Substitutions in a minibinder against DNA polymerase III subunit delta

The starting design is a 75-residue minibinder that lays its first two helices against a mostly helical surface of DNA polymerase III subunit delta from Pyramidobacter. Every structure and binding outcome here is computed rather than measured.

Target sequence: MPALVLIAAPAGAQPRLRAETLSAYEKKGYALDRRLETAAWPDLFEEALTPSLFAPRRIFEVDDGRSLGVLPDTYKKYVERGDADVIFLIHSDKPLQKELGDVFETAFSVSYEAAPYWPNQRVGWLQRLARASGCSLDAAAAALLAEWIEDEEELRSEVDKLAKAAPNKRITVQQVNSLSMDEGGKGVLNLLDAVAKADVAAAVKSLAVLREEGELIPALAAVHKRVRGAMFAARLGDAGAGAVHLTNFQTKTARAMAQTYGPELLSLWLGELIRLSWSERSGEGEGWEGLEKLLLAVMSRAAG

Starting design: MSKGSRQLLQLLNFVYDALLEGDEDFFDVDPALLEAGLDLALADEAEEIPFDPEMSREEQKEVFRRWRERMERAR

Predicted starting complex, target first:
Amino acid sequence: MPALVLIAAPAGAQPRLRAETLSAYEKKGYALDRRLETAAWPDLFEEALTPSLFAPRRIFEVDDGRSLGVLPDTYKKYVERGDADVIFLIHSDKPLQKELGDVFETAFSVSYEAAPYWPNQRVGWLQRLARASGCSLDAAAAALLAEWIEDEEELRSEVDKLAKAAPNKRITVQQVNSLSMDEGGKGVLNLLDAVAKADVAAAVKSLAVLREEGELIPALAAVHKRVRGAMFAARLGDAGAGAVHLTNFQTKTARAMAQTYGPELLSLWLGELIRLSWSERSGEGEGWEGLEKLLLAVMSRAAG
Amino acid sequence: MSKGSRQLLQLLNFVYDALLEGDEDFFDVDPALLEAGLDLALADEAEEIPFDPEMSREEQKEVFRRWRERMERAR
């Protein structure tokens, strides 16, 4: 009889939660038997009820748990609480309460705490992540990480790397400063710093690095996010910047851009970034050359 | 800044992020709609909407759906 293990989380967190969950069950002697994108409840239960006298602990994984639909009443009696011989590992973007009904309370839901929206709330969240890895994280070090990295999964990865390297199980500002950040987040910050100064040579160099290490569509999204913060600051001042979740560092860059380009040019820039993203997804995009042309044009117009 | 304009900026921020992430629920969003929303928020003229950036993603999508219908009806 199977037990249910549920991972309800955004798509970006799913690979990490999956890897952690599979690792935990592998240490208990479980082996992944089957991984399905979609499934039906009758097929899963038929497979799980096949006896295995000498391979006792198996995982059947379903990547799209919403595809299963409502659990039929005839199967509810077979669902065990705790560590059964068969685990149904089920992924979804939201909790499967409607699908499982009263059986939902019998299932094990994998814990997921999303990164808080506001940067000042992220300090405590980062400290909890470090503590879960057996380390303390100084508040100043957490603030620095939250300033440099916005992406939740990148933050989690950096905290994990720092925790593994921490000689006294304590992560300090010095240790954060001494370790390289992942190149993607740093690349966008370097590019935007150069663009905020209208420094063409530095911008081209930074773009070349970003191009080497990144993918275009995520890069367009990251650039758009920072430029729209600048446009909000340019149009609405501190109130505009405060309406969205900019860090202190991001706010400095946003104000520099707002002073260099002004709100009208920033609004035009935002429209063009969306057009580039749309064209790229439709197969009609100019690739990285389109982004380079846009940045050169914008910096040139700041000089006029 | 008015509460409505702050809420609209936060809604548009969410919509831009979802669109740029490739969320298929947003593939039919007209860019002109987003530009109109920006114009309202930047002019500090937006009506209040029940958007909170800390609400669930499904709630955020519902607020956008209702706002989109209101904007398209006003055209």

On binder helix 1, L9, Y16, L19 and L20 cover a strip that includes target F232, H224, I274 and W278, while N13 and D17 engage target R228. On helix 2, L38 and L42 rest against target M231. Each mutant is compared with the current lead, initially this design.

1. Q: Are Q to I at position 10 and G to D at position 22 together expected to enhance or reduce affinity? A: Neither. Binder position 10 gives up its hydrogen bond to the backbone of target A243 and meets target W118, while D22 forms a salt bridge with target R281. Gains and losses may cancel.

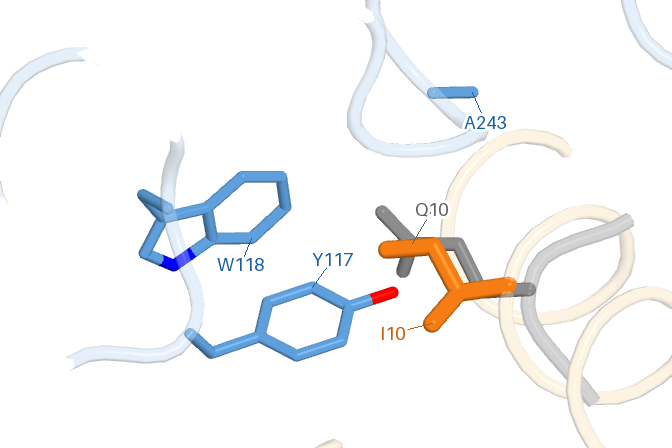
Q to I at position 10 near target Y117, W118 and A243, with the old side chain gray, the new one orange and target residues blue. Each close-up shows one of several predicted models, with close polar atoms joined by dashes; only those that persist from model to model count as bonds in the text.

2. Q: Weaker or stronger: the binder with Y to Q at position 16? A: Neither, by prediction. Glutamine keeps the contacts with target H224 and R228 but loses I274, suggesting that the ring is dispensable at this helix 1 position.

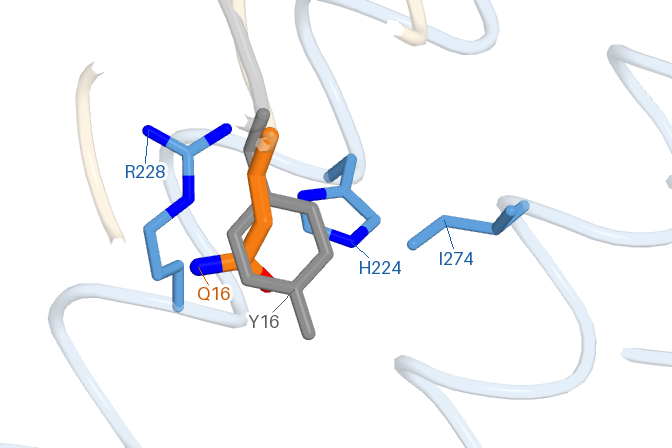
Y to Q at position 16, with target H224, R228 and I274.

3. Q: With M to Y at position 1 and E to H at position 58, does the binder hold on differently? A: Not in the model. The binder's first residue keeps target L236 but loses A239. On helix 3, H58 reaches target R66, where glutamate had no steady partner, without evident net benefit.

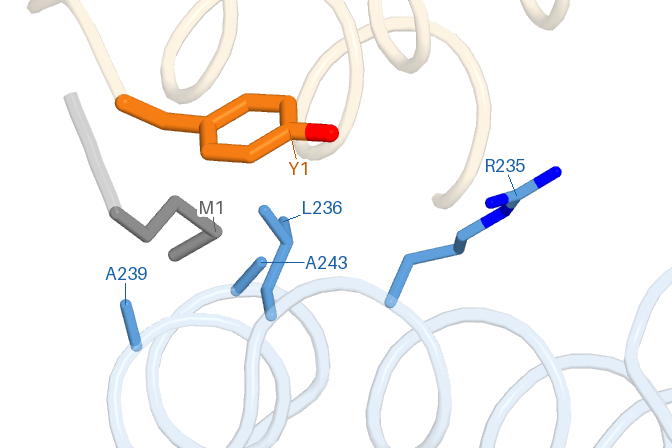
M to Y at position 1, with target R235, L236, A239 and A243.

4. Q: Is predicted binding preserved, improved or reduced following M to R at position 1? A: Preserved. Arginine stays against target A239 and lets go of L236, so this terminal loop appears to tolerate a charge.

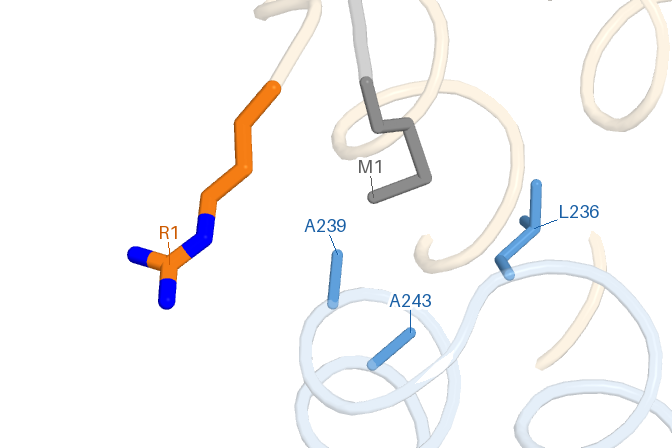
M to R at position 1, with target L236, A239 and A243.

5. Q: Is M to Q at position 1 predicted to improve on the current lead? A: No, it is roughly equal. Glutamine likewise retains only target A239. With such different side chains faring alike, position 1 probably contributes little.

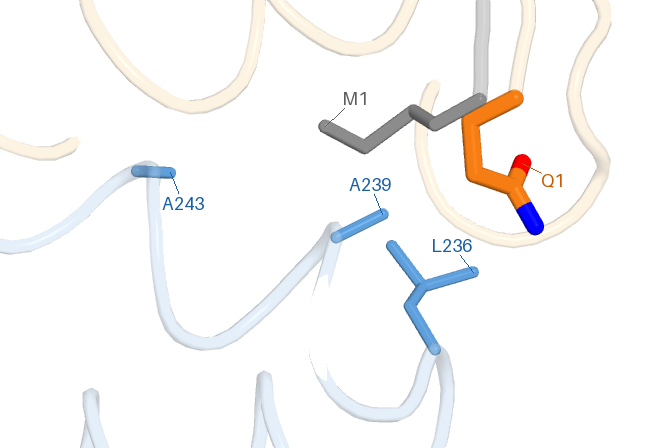
M to Q at position 1, with target L236, A239 and A243.

6. Q: Is L to F at position 38 expected to enhance or reduce affinity? A: Neither. The larger ring on helix 2 adds target F232 to the existing M231 contact, and binder L19 gains a backbone hydrogen bond to target W278. The contacts do not explain why these additions bring no advantage.

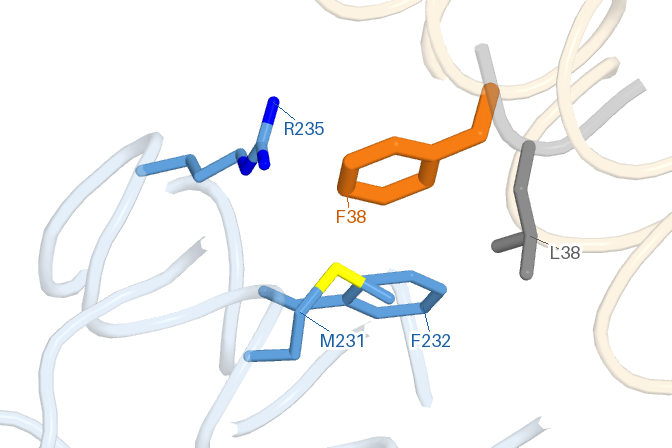
L to F at position 38, with target M231, F232 and R235.

7. Q: Weaker or stronger: the binder with N to I at position 13? A: Predicted to be neither. Isoleucine cannot hydrogen bond to target R228, but it keeps V244 and adds F232. That nonpolar packing, with a new salt bridge from binder D39 to target R235, may compensate.

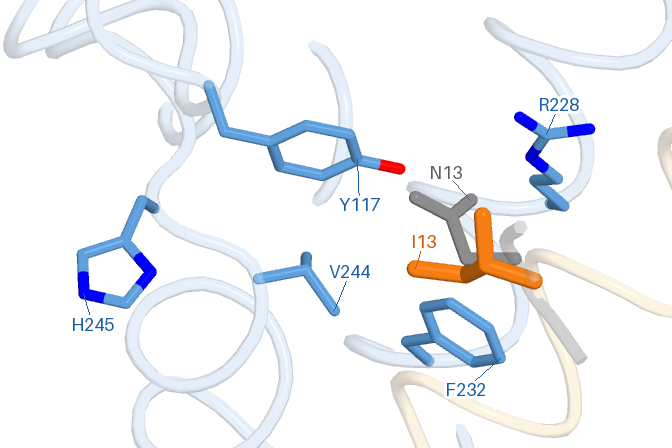
N to I at position 13, with target R228, F232 and V244.

8. Q: With F to R at position 27, does the binder hold on differently? A: Yes, it is predicted to hold on better, and it becomes the current lead. In this binder loop, phenylalanine only grazes target W278, whereas arginine lies against it, plausibly because a long cationic side chain suits an aromatic ring. Other gains may help: binder L19 makes a backbone hydrogen bond to target W278, E35 hydrogen bonds to target S267, and D39 pairs with target R235.

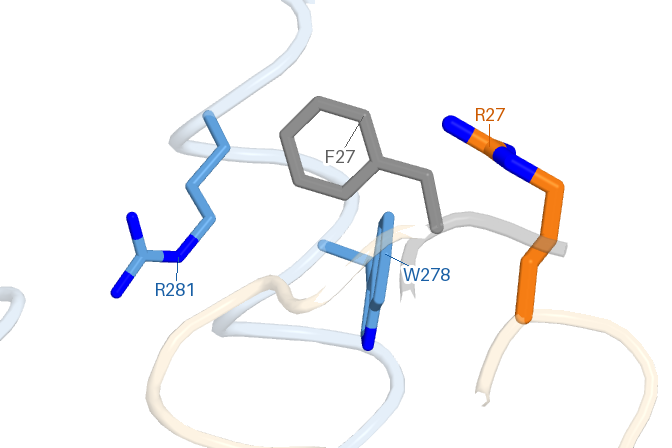
F to R at position 27, with target W278 and R281.

9. Q: Is predicted binding preserved, improved or reduced following M to I at position 1 and A to I at position 41? A: Preserved. Binder I1 loosens from target A239, while I41 on helix 2 settles against target L236, which alanine hardly reaches. Binder L9 and N13 also gain contacts, yet the extra packing seems to count for little.

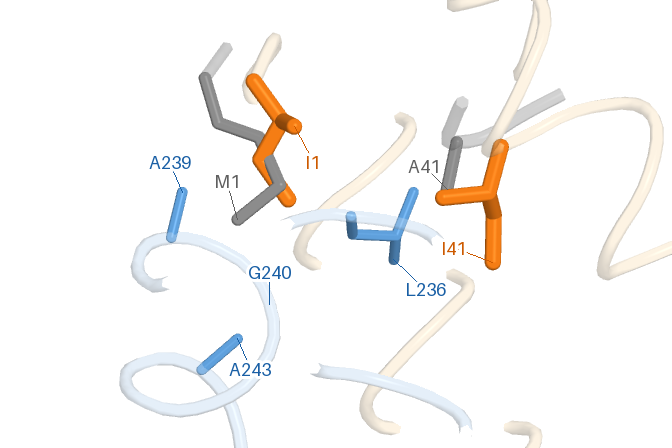
M to I at position 1 and A to I at position 41, with target L236 and A239.

10. Q: Are R to K at position 27 and A to V at position 41 predicted to improve on the current lead? A: No, the mutant is about level. Lysine keeps the contact with target W278, suggesting that either cation can serve. Valine reaches target L236, while binder E35 loses its hydrogen bond to target S267.

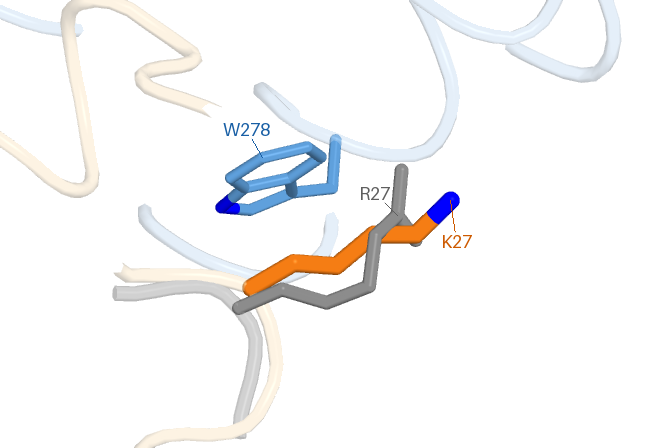
R to K at position 27, with target W278.

11. Q: Are D to Q at position 17 and L to M at position 19 expected to enhance or reduce affinity? A: They are expected to enhance it, and both join R27 in the current lead. Binder position 17 trades a salt bridge with target R228 for a hydrogen bond. Position 19 exchanges a backbone hydrogen bond to target W278 for packing against I274. Binder Q10 and N13 also gain contacts with target W118 and F232, respectively. Longer, flexible side chains may seat helix 1 better, though neither substitution can be credited alone.

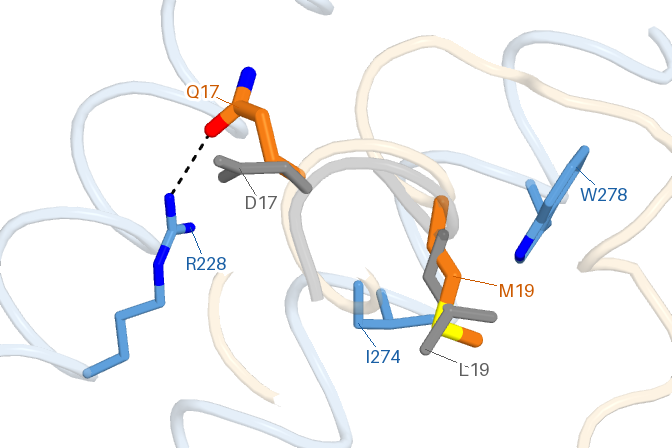
D to Q at position 17 and L to M at position 19, with target R228, I274 and W278.

12. Q: Weaker or stronger: the binder with M to Y at position 19 and E to S at position 24? A: Weaker, by prediction, so the current lead stands. Tyrosine touches target I274 and W278, but binder L20 loses target I274, and E21 loses its backbone hydrogen bond to target R281. The bulky ring may displace its neighbours. Serine, which drops the loop glutamate's faint contact with target W278, could also contribute.

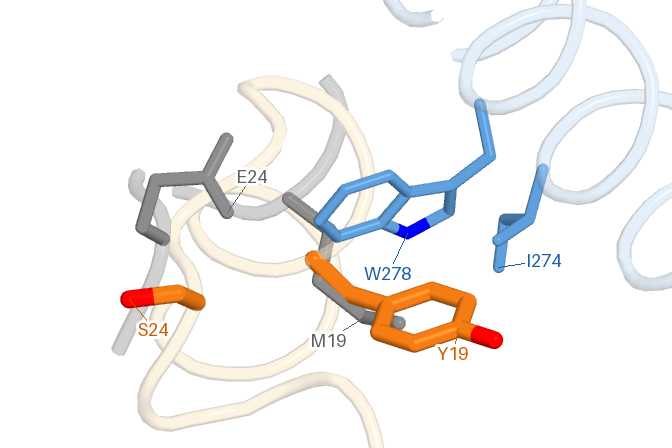
M to Y at position 19 and E to S at position 24, with target I274 and W278.

13. Q: With E to Q at position 35 and L to E at position 42, does the binder hold on differently? A: Yes, its modelled hold improves, and both substitutions enter the current lead. Binder Q35 keeps the hydrogen bond to target S267. E42 gives up leucine's contact with target L236 but stays against R235 and adds a salt bridge to it. Charge pairing on helix 2 is a likely reason, although the substitutions are not tested separately.

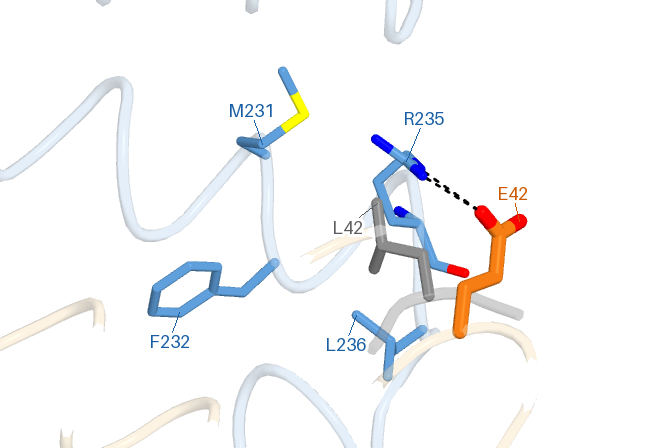
L to E at position 42, with target M231, F232, R235 and L236.

14. Q: Is predicted binding preserved, improved or reduced following N to M at position 13 and E to Y at position 21? A: Reduced, and neither is kept. Methionine adds target W118, but binder positions 13 and 17 both lose their hydrogen bonds to target R228. Position 21 swaps a backbone hydrogen bond to target R281 for contact with A221. Isoleucine at 13 is tolerated while D17 still holds target R228, so losing both links may be the problem, though Y21 could equally matter.

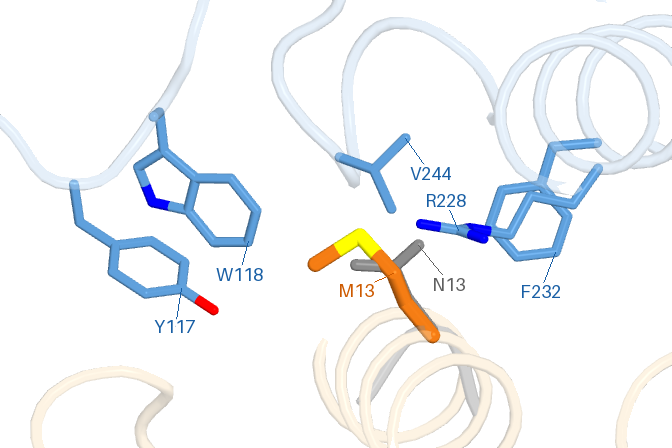
N to M at position 13, with target W118, R228, F232 and V244.

The best design is mutant 13, which carries Q17, M19, R27, Q35 and E42. Its interface is confidently modelled, and it is predicted to bind far better than the start.

Final design: MSKGSRQLLQLLNFVYQAMLEGDEDFRDVDPALLQAGLDLAEADEAEEIPFDPEMSREEQKEVFRRWRERMERAR

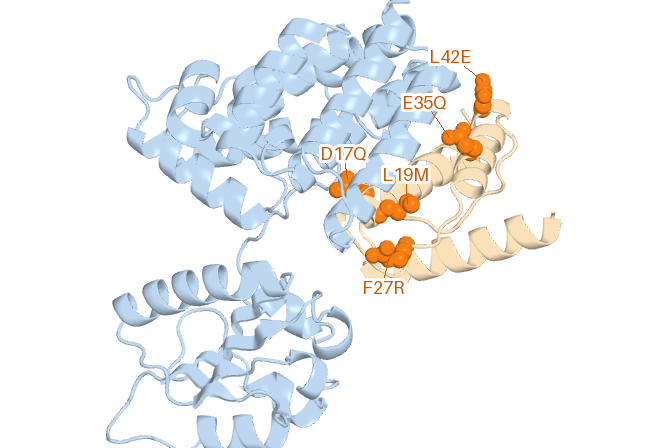
The final complex, with the target pale blue, the binder pale orange and side chains that differ from the start as orange spheres.

The predictions favor a binder whose helix 1 combines nonpolar packing with polar links: L9 against target F232 and L236, M19 and L20 against target I274, and N13 and Q17 hydrogen bonding to target R228. They also favor a long cation at binder position 27 beside target W278, acids at 39 and 42 facing target R235, and a hydrogen-bonding side chain at 35 for target S267. Varying position 1 or adding nonpolar bulk at 38 or 41 offers no evident gain. Judging from paired substitutions, the changes to avoid are larger side chains on helix 1 that add packing at the cost of hydrogen bonds to target R228 or R281.